# Recognition of a bacterial thiamine-phosphate synthase by a minibinder

The target is a bacterial secondary thiamine-phosphate synthase enzyme. Its binding site combines an exposed strand edge near the C-terminus with neighbouring strands, loops and part of a helix.

Target sequence: MHVFIKHTSASLTINENADPSVRTDFESHFNHMVPEDQLYYTHTMEGSDDMPSHLKSSILGSSISIPITDGQLNLGTWQGIYLCEHRNRGGGRSVIVTIHGDDCRN

Starting minibinder, 85 residues: LPRRPFTVRIELEFRLERDRPEVDIHLPPEVPVERFRARIERSPGGRFRFPDYRGEAAARASDEGYERTVTRNPDGSTTVRVRQL

A model of the two together, with the target as the first chain:
Amino acid sequence: MHVFIKHTSASLTINENADPSVRTDFESHFNHMVPEDQLYYTHTMEGSDDMPSHLKSSILGSSISIPITDGQLNLGTWQGIYLCEHRNRGGGRSVIVTIHGDDCRN
Amino acid sequence: LPRRPFTVRIELEFRLERDRPEVDIHLPPEVPVERFRARIERSPGGRFRFPDYRGEAAARASDEGYERTVTRNPDGSTTVRVRQL
Repeated sequence: MHVFIKHTSASLTINENADPSVRTDFESHFNHMVPEDQLYYTHTMEGSDDMPSHLKSSILGSSISIPITDGQLNLGTWQGIYLCEHRNRGGGRSVIVTIHGDDCRN
Repeated sequence: LPRRPFTVRIELEFRLERDRPEVDIHLPPEVPVERFRARIERSPGGRFRFPDYRGEAAARASDEGYERTVTRNPDGSTTVRVRQL
């Protein structure tokens, strides 16, 4: 299974989906790593969260691939798919999931 | 016997509705809607996540706390909306 996000200001990753504190710390860390309003940002016309969102999106990536085994996603026990929304007002986000394979055979 | 390769493309649209995460899932006619399950969780701090899809082992988890709506489209495709309550 291949998953692709059709945006430059939102991203996809795989991380722990069991404990909400991981998600909270994830968001806090990326906001610290890529702060708003840096003097070296020249792309400023689309709000203070826009240039950070492009950077976070490039760091995290726009696609993931997951093996399918016995008709199921072969994820580890704690693995979940993250859609990372980096904008405060990003609107709807379009994602394409592509599944390919062959019919069962002997 | 000849193998027939297949490709299934599913489109998803994610949004926040009244601070609740929602996804529209556009299933092509070849995808059985009865076997498609998804959950959406909003992260503490206001960001939403892709649903946790773990197959049959995760399917024992209840659908409680989610609203699921199925719409059959005129072109034979199906739209499934999943919203966290």

All structures and outcomes here are computed, and none has been checked by experiment.

The binder's first strand, through F6, V8, I10, L12 and F14, forms backbone hydrogen bonds along target residues R93 to G101. Binder E41 and R47 form salt bridges with target R23 and E27, respectively. Each variant is made from and compared with the reference, the best design so far.

## 1. P5T/F50V

As far as predicted binding goes, P5T/F50V is neutral. Binder F50 rests against target V3, I81 and V95, whereas the smaller valine reaches only I81. Position 5 stays peripheral. New contacts elsewhere, including a salt bridge from binder R3 to target D102, may compensate. The starting design remains the reference.

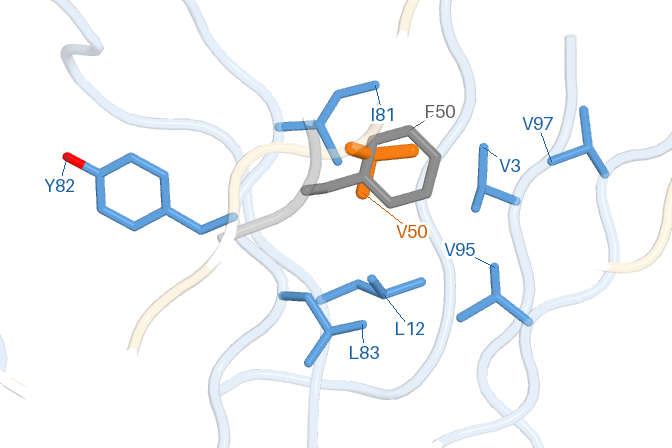
F50V near target V3, I81 and V95, with the old side chain gray, the new one orange and target residues blue. Dashes in these pictures mark polar contacts in a single prediction; the text follows the consensus of the predictions, so the two can differ.

## 2. I10L/E41K

After I10L/E41K, predicted affinity is about the same. Leucine preserves the backbone hydrogen bond to target V97. Lysine gives up the salt bridge to target R23, suggesting that this charge pair contributes little. Neither mutation is kept.

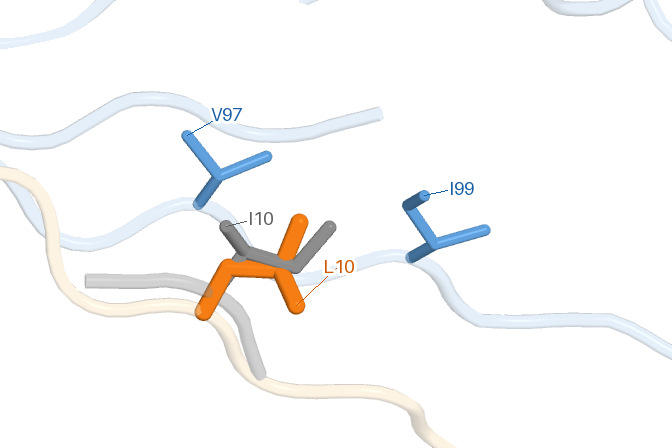
I10L beside target V97 and I99.

## 3. V8N/S43W

For V8N/S43W, predicted binding is lower. In the reference, which stands, binder V8 pairs with target I99 and binder S43 lies against target R23. The variant cannot be placed reliably. A polar group in the pairing strand or excess bulk beside the helix could be responsible.

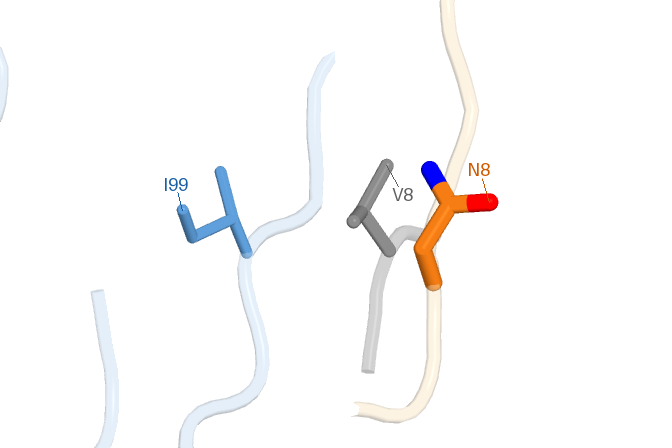
V8N beside target I99, with the variant overlaid on the reference pose.

## 4. R4H/E41Q

The modelled interaction with the R4H/E41Q variant is essentially unaffected. Where arginine only grazes the target, histidine forms a backbone hydrogen bond with target D103 and leans on R105. Glutamine loses the salt bridge to target R23. These changes may cancel or may each be minor, and the reference stays.

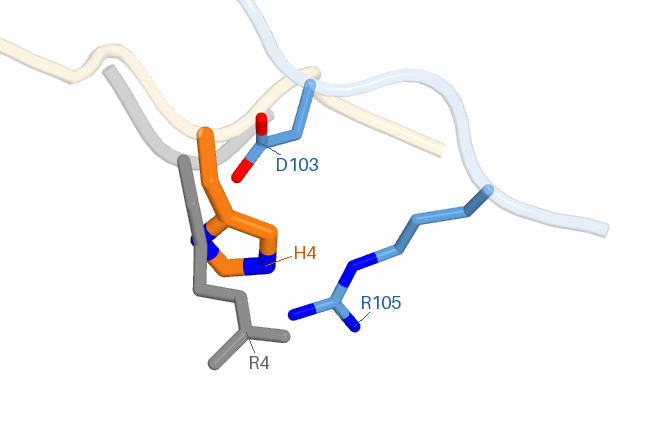
R4H near target D103 and R105.

## 5. R9H/R47I

Under R9H/R47I, the interface is predicted to become far stronger. Position 9 exchanges contact with target I96 for packing and a hydrogen bond at T98. Isoleucine surrenders the salt bridge to target E27 but settles against F26, E27, Y82 and C84, a largely nonpolar patch that plausibly suits a branched hydrocarbon. Neither mutation can be credited alone, and both enter the new reference.

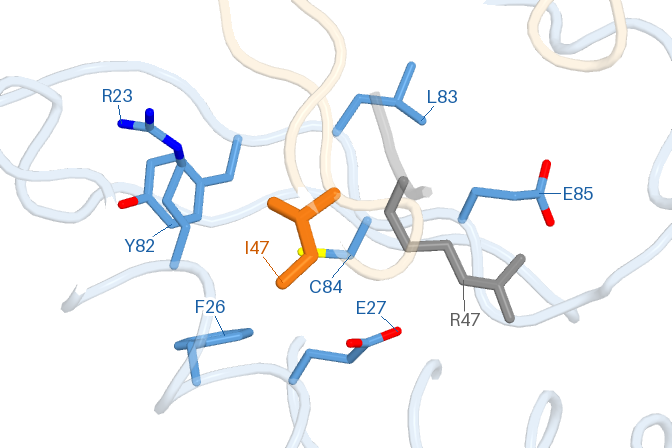
R47I among target F26, E27, Y82 and C84.

## 6. F6L/F36V

In a word, the prediction for F6L/F36V is worse. Leucine retains the backbone bond to target G101 but loses the ring's packing across G101, D102 and D103. Valine falls short of target V97, which binder F36 reaches. Reduced surface coverage probably explains the decline, and both phenylalanines stay.

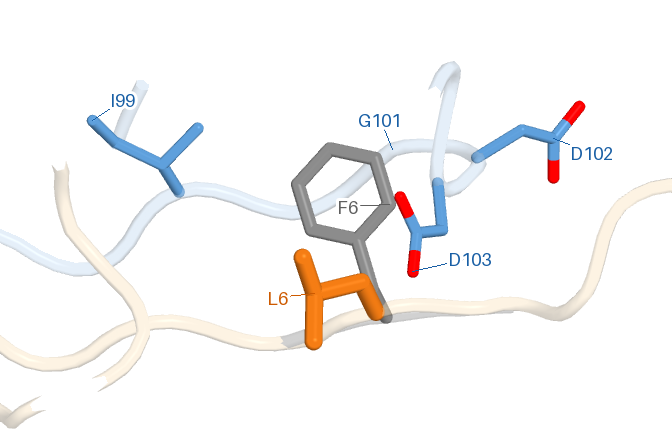
F6L beside target G101, D102 and D103.

## 7. F6Y/I47M

For predicted binding, F6Y/I47M is detrimental. Tyrosine keeps contact with target G101 and D103 but loses D102 and the backbone bond to H100. Methionine holds target F26, Y82 and C84 but releases E27. Binder F36 also leaves target V97, so the cost may be distributed. The reference is unchanged.

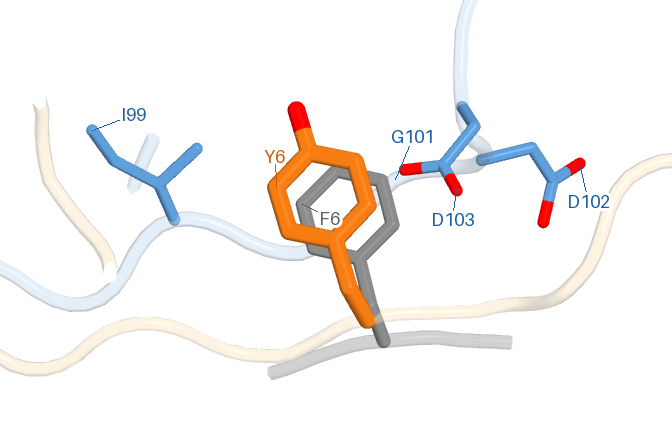
F6Y near target I99 and G101 to D103.

## 8. R3D/F6V

After R3D/F6V, computed affinity is lower. Binder R3 lies against target D102, whereas aspartate makes no lasting contact, perhaps because like charges repel. Valine keeps only the backbone bond to target G101, and binder F36 again loses target V97. Neither mutation is carried forward.

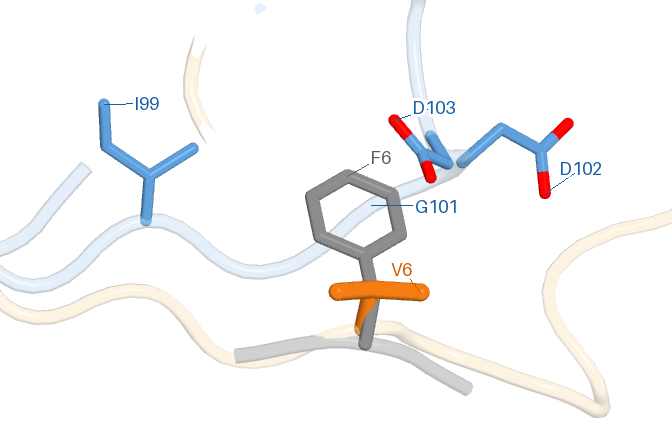
F6V alongside target G101, D102 and D103.

## 9. R3A/F50W

The predicted interaction with the R3A/F50W variant suffers. Local contacts do not explain this: alanine still meets target D102, and tryptophan adds target V3, V95 and V97 to the existing I81 contact. The larger ring may displace its neighbours, since binder F36, I47 and F48 lose target V97, E27 and E85, respectively. The reference holds.

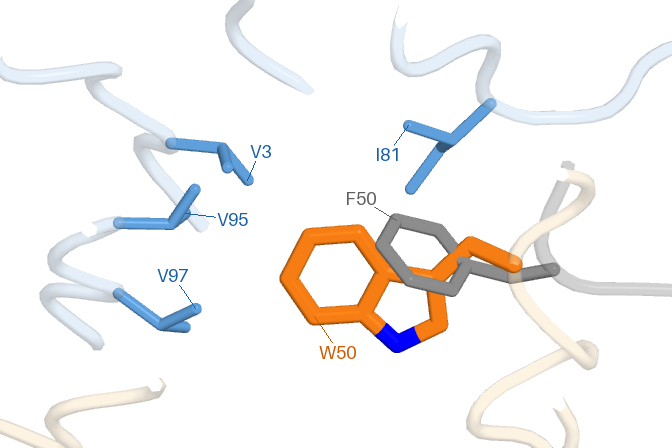
F50W among target V3, I81, V95 and V97.

## 10. F6W/T7L

Under F6W/T7L, the interface is expected to become far weaker. In the reference, binder F6 covers target G101 to D103, and binder T7 hydrogen-bonds to target H100. Tryptophan adds bulk and leucine removes a hydroxyl, but without a dependable model of the complex the cause is uncertain. Both mutations are dropped.

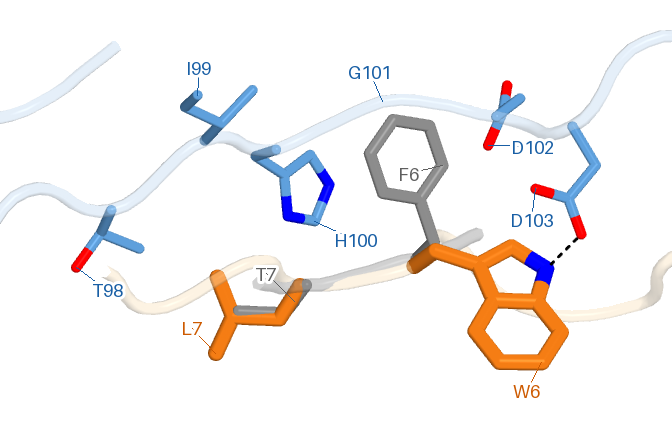
F6W/T7L along target T98 to D103.

## 11. L12K/R54D

Put briefly, L12K/R54D is predicted to be far worse. Binder L12 pairs with target V95 and rests on V97, while binder R54 only brushes target G71 and Q72. No convincing binding arrangement emerges for the variant, which is discarded. Placing a charged lysine against nonpolar valines is a plausible cause.

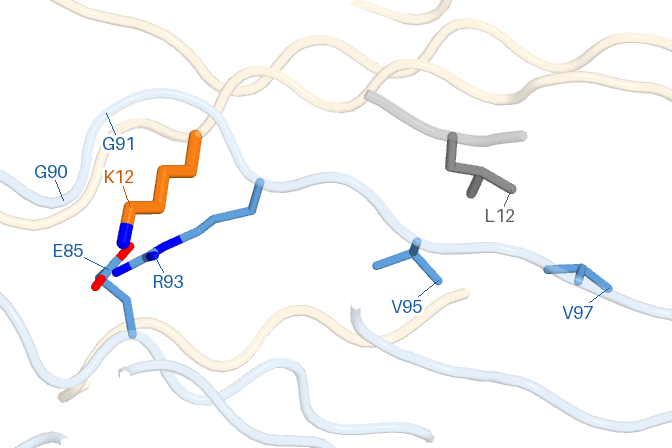
L12K near target R93, V95 and V97, superimposed on the reference pose.

## 12. I10V/L16G

As far as modelled binding goes, I10V/L16G is highly detrimental. Binder I10 pairs with target V97, and binder L16 skims target L83, E85 and R93. The variant's placement is uncertain, and these modest contacts hardly explain so large a loss. Smaller side chains and a flexible glycine might loosen the binder's own fold. The reference is retained.

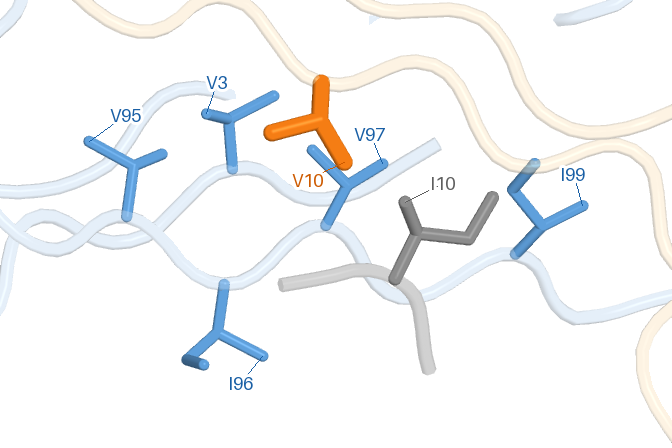
I10V near target V95, V97 and I99, laid onto the reference pose.

## 13. R49I/R54L

After R49I/R54L, predicted affinity is higher. Binder R49 contacts target N17 and Y82 but also holds its positive charge close to target R23. Isoleucine removes that likely repulsion and, although the hydrogen bond to target N17 goes, pairs its backbone with target I81. Leucine turns the marginal position 54 into a hydrophobic contact with target I68 and L73. Either change could drive the gain, and this variant becomes the reference.

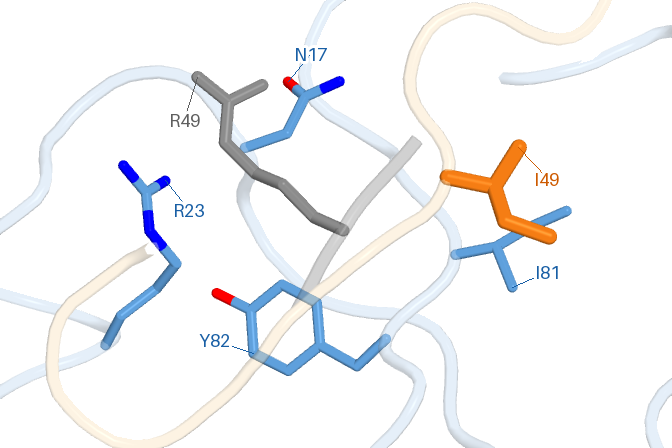
R49I among target N17, R23, I81 and Y82.

## 14. F6R/F48Y

For F6R/F48Y, computed binding is steady. Arginine keeps the backbone bond to target G101 and trades packing on G101 and D102 for packing and a salt bridge at D103. Tyrosine loses the contacts of binder F48 with target N17, R23 and Y82. Charge pairing may therefore substitute for the ring at position 6, but the reference does not change.

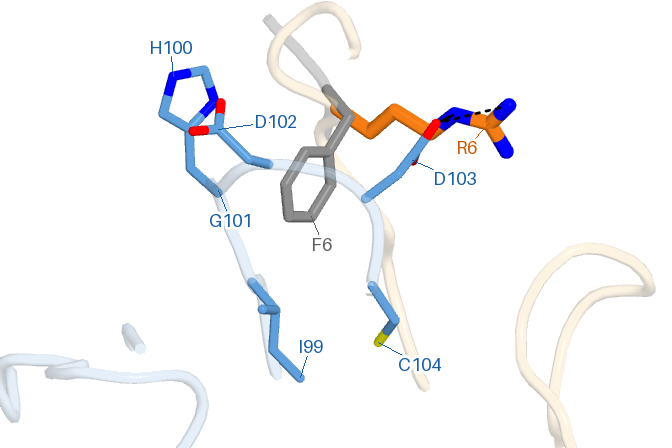
F6R along target I99 to C104.

## 15. H9I/D52I

The modelled interaction with the H9I/D52I variant benefits. Binder D52 scarcely reaches target M1, L73 and I81, whereas isoleucine nestles against these nonpolar side chains. Position 9 loses its hydrogen bond and packing with target T98. The contacts point to position 52 as the source of the gain, although no variant isolates it. Both mutations pass into the reference.

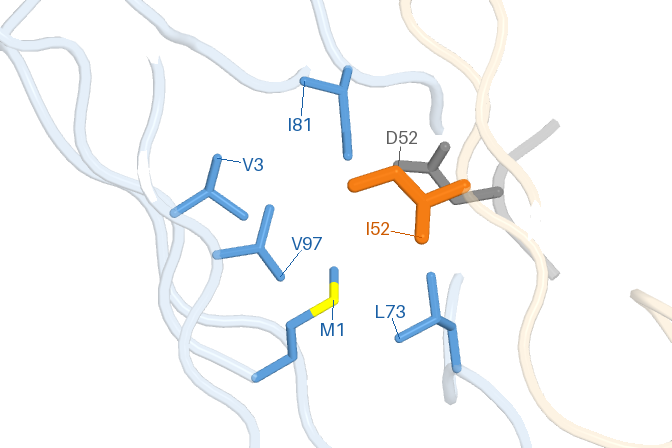
D52I among target M1, L73 and I81.

## 16. S43D/P44R

Under S43D/P44R, the predicted interface becomes neither stronger nor weaker. Aspartate replaces serine's hydrogen bond to target R23 with a salt bridge, perhaps an even exchange once the cost of shedding water is paid. Proline only grazes target T24, and arginine finds no stable partner. Neither mutation is adopted.

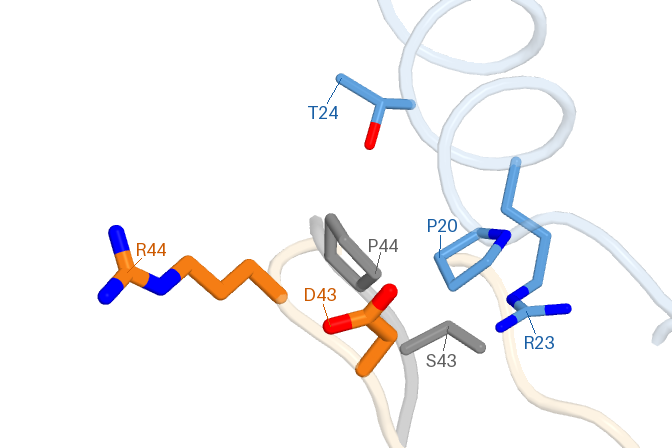
S43D/P44R near target P20, R23 and T24.

## The final design and what the target favors

The best design is variant 15, which carries R9I/R47I/R49I/D52I/R54L relative to the start and is predicted to bind far better, with a confidently modelled interface.

Final sequence: LPRRPFTVIIELEFRLERDRPEVDIHLPPEVPVERFRARIERSPGGIFIFPIYLGEAAARASDEGYERTVTRNPDGSTTVRVRQL

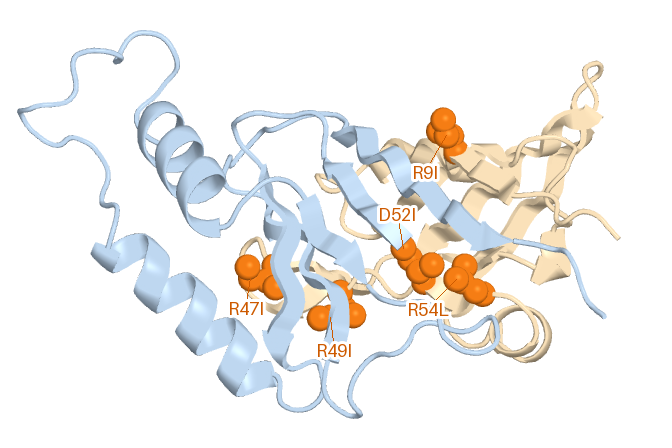
The final complex, with the target pale blue, the binder pale orange and side chains that differ from the start as orange spheres.

The predictions favor a binder strand, spanning positions 6 to 14, paired with target R93 to G101. Nonpolar residues at 8, 10, 12 and 14 suit this strand, supported by binder F36 against target V97. Phenylalanine suits position 6, with arginine a possible alternative beside target D103.

They also favor aliphatic side chains across the adjoining surface: binder I47 against target F26, Y82 and C84; binder I49 against target N17, R23 and Y82; and binder I52 and L54 over the patch formed by target M1, I68, L73 and I81. Salt bridges to the target helix appear dispensable.

Because the mutations come in pairs, the cautions are inferences. The predictions argue against polar or charged residues at binder positions 8 and 12, trimming 10 and 16 together, shrinking F36, tryptophan at 43 or 50, and leucine, valine, tyrosine or tryptophan at 6. Overall, they favor intact strand pairing flanked by closely fitted hydrophobic side chains.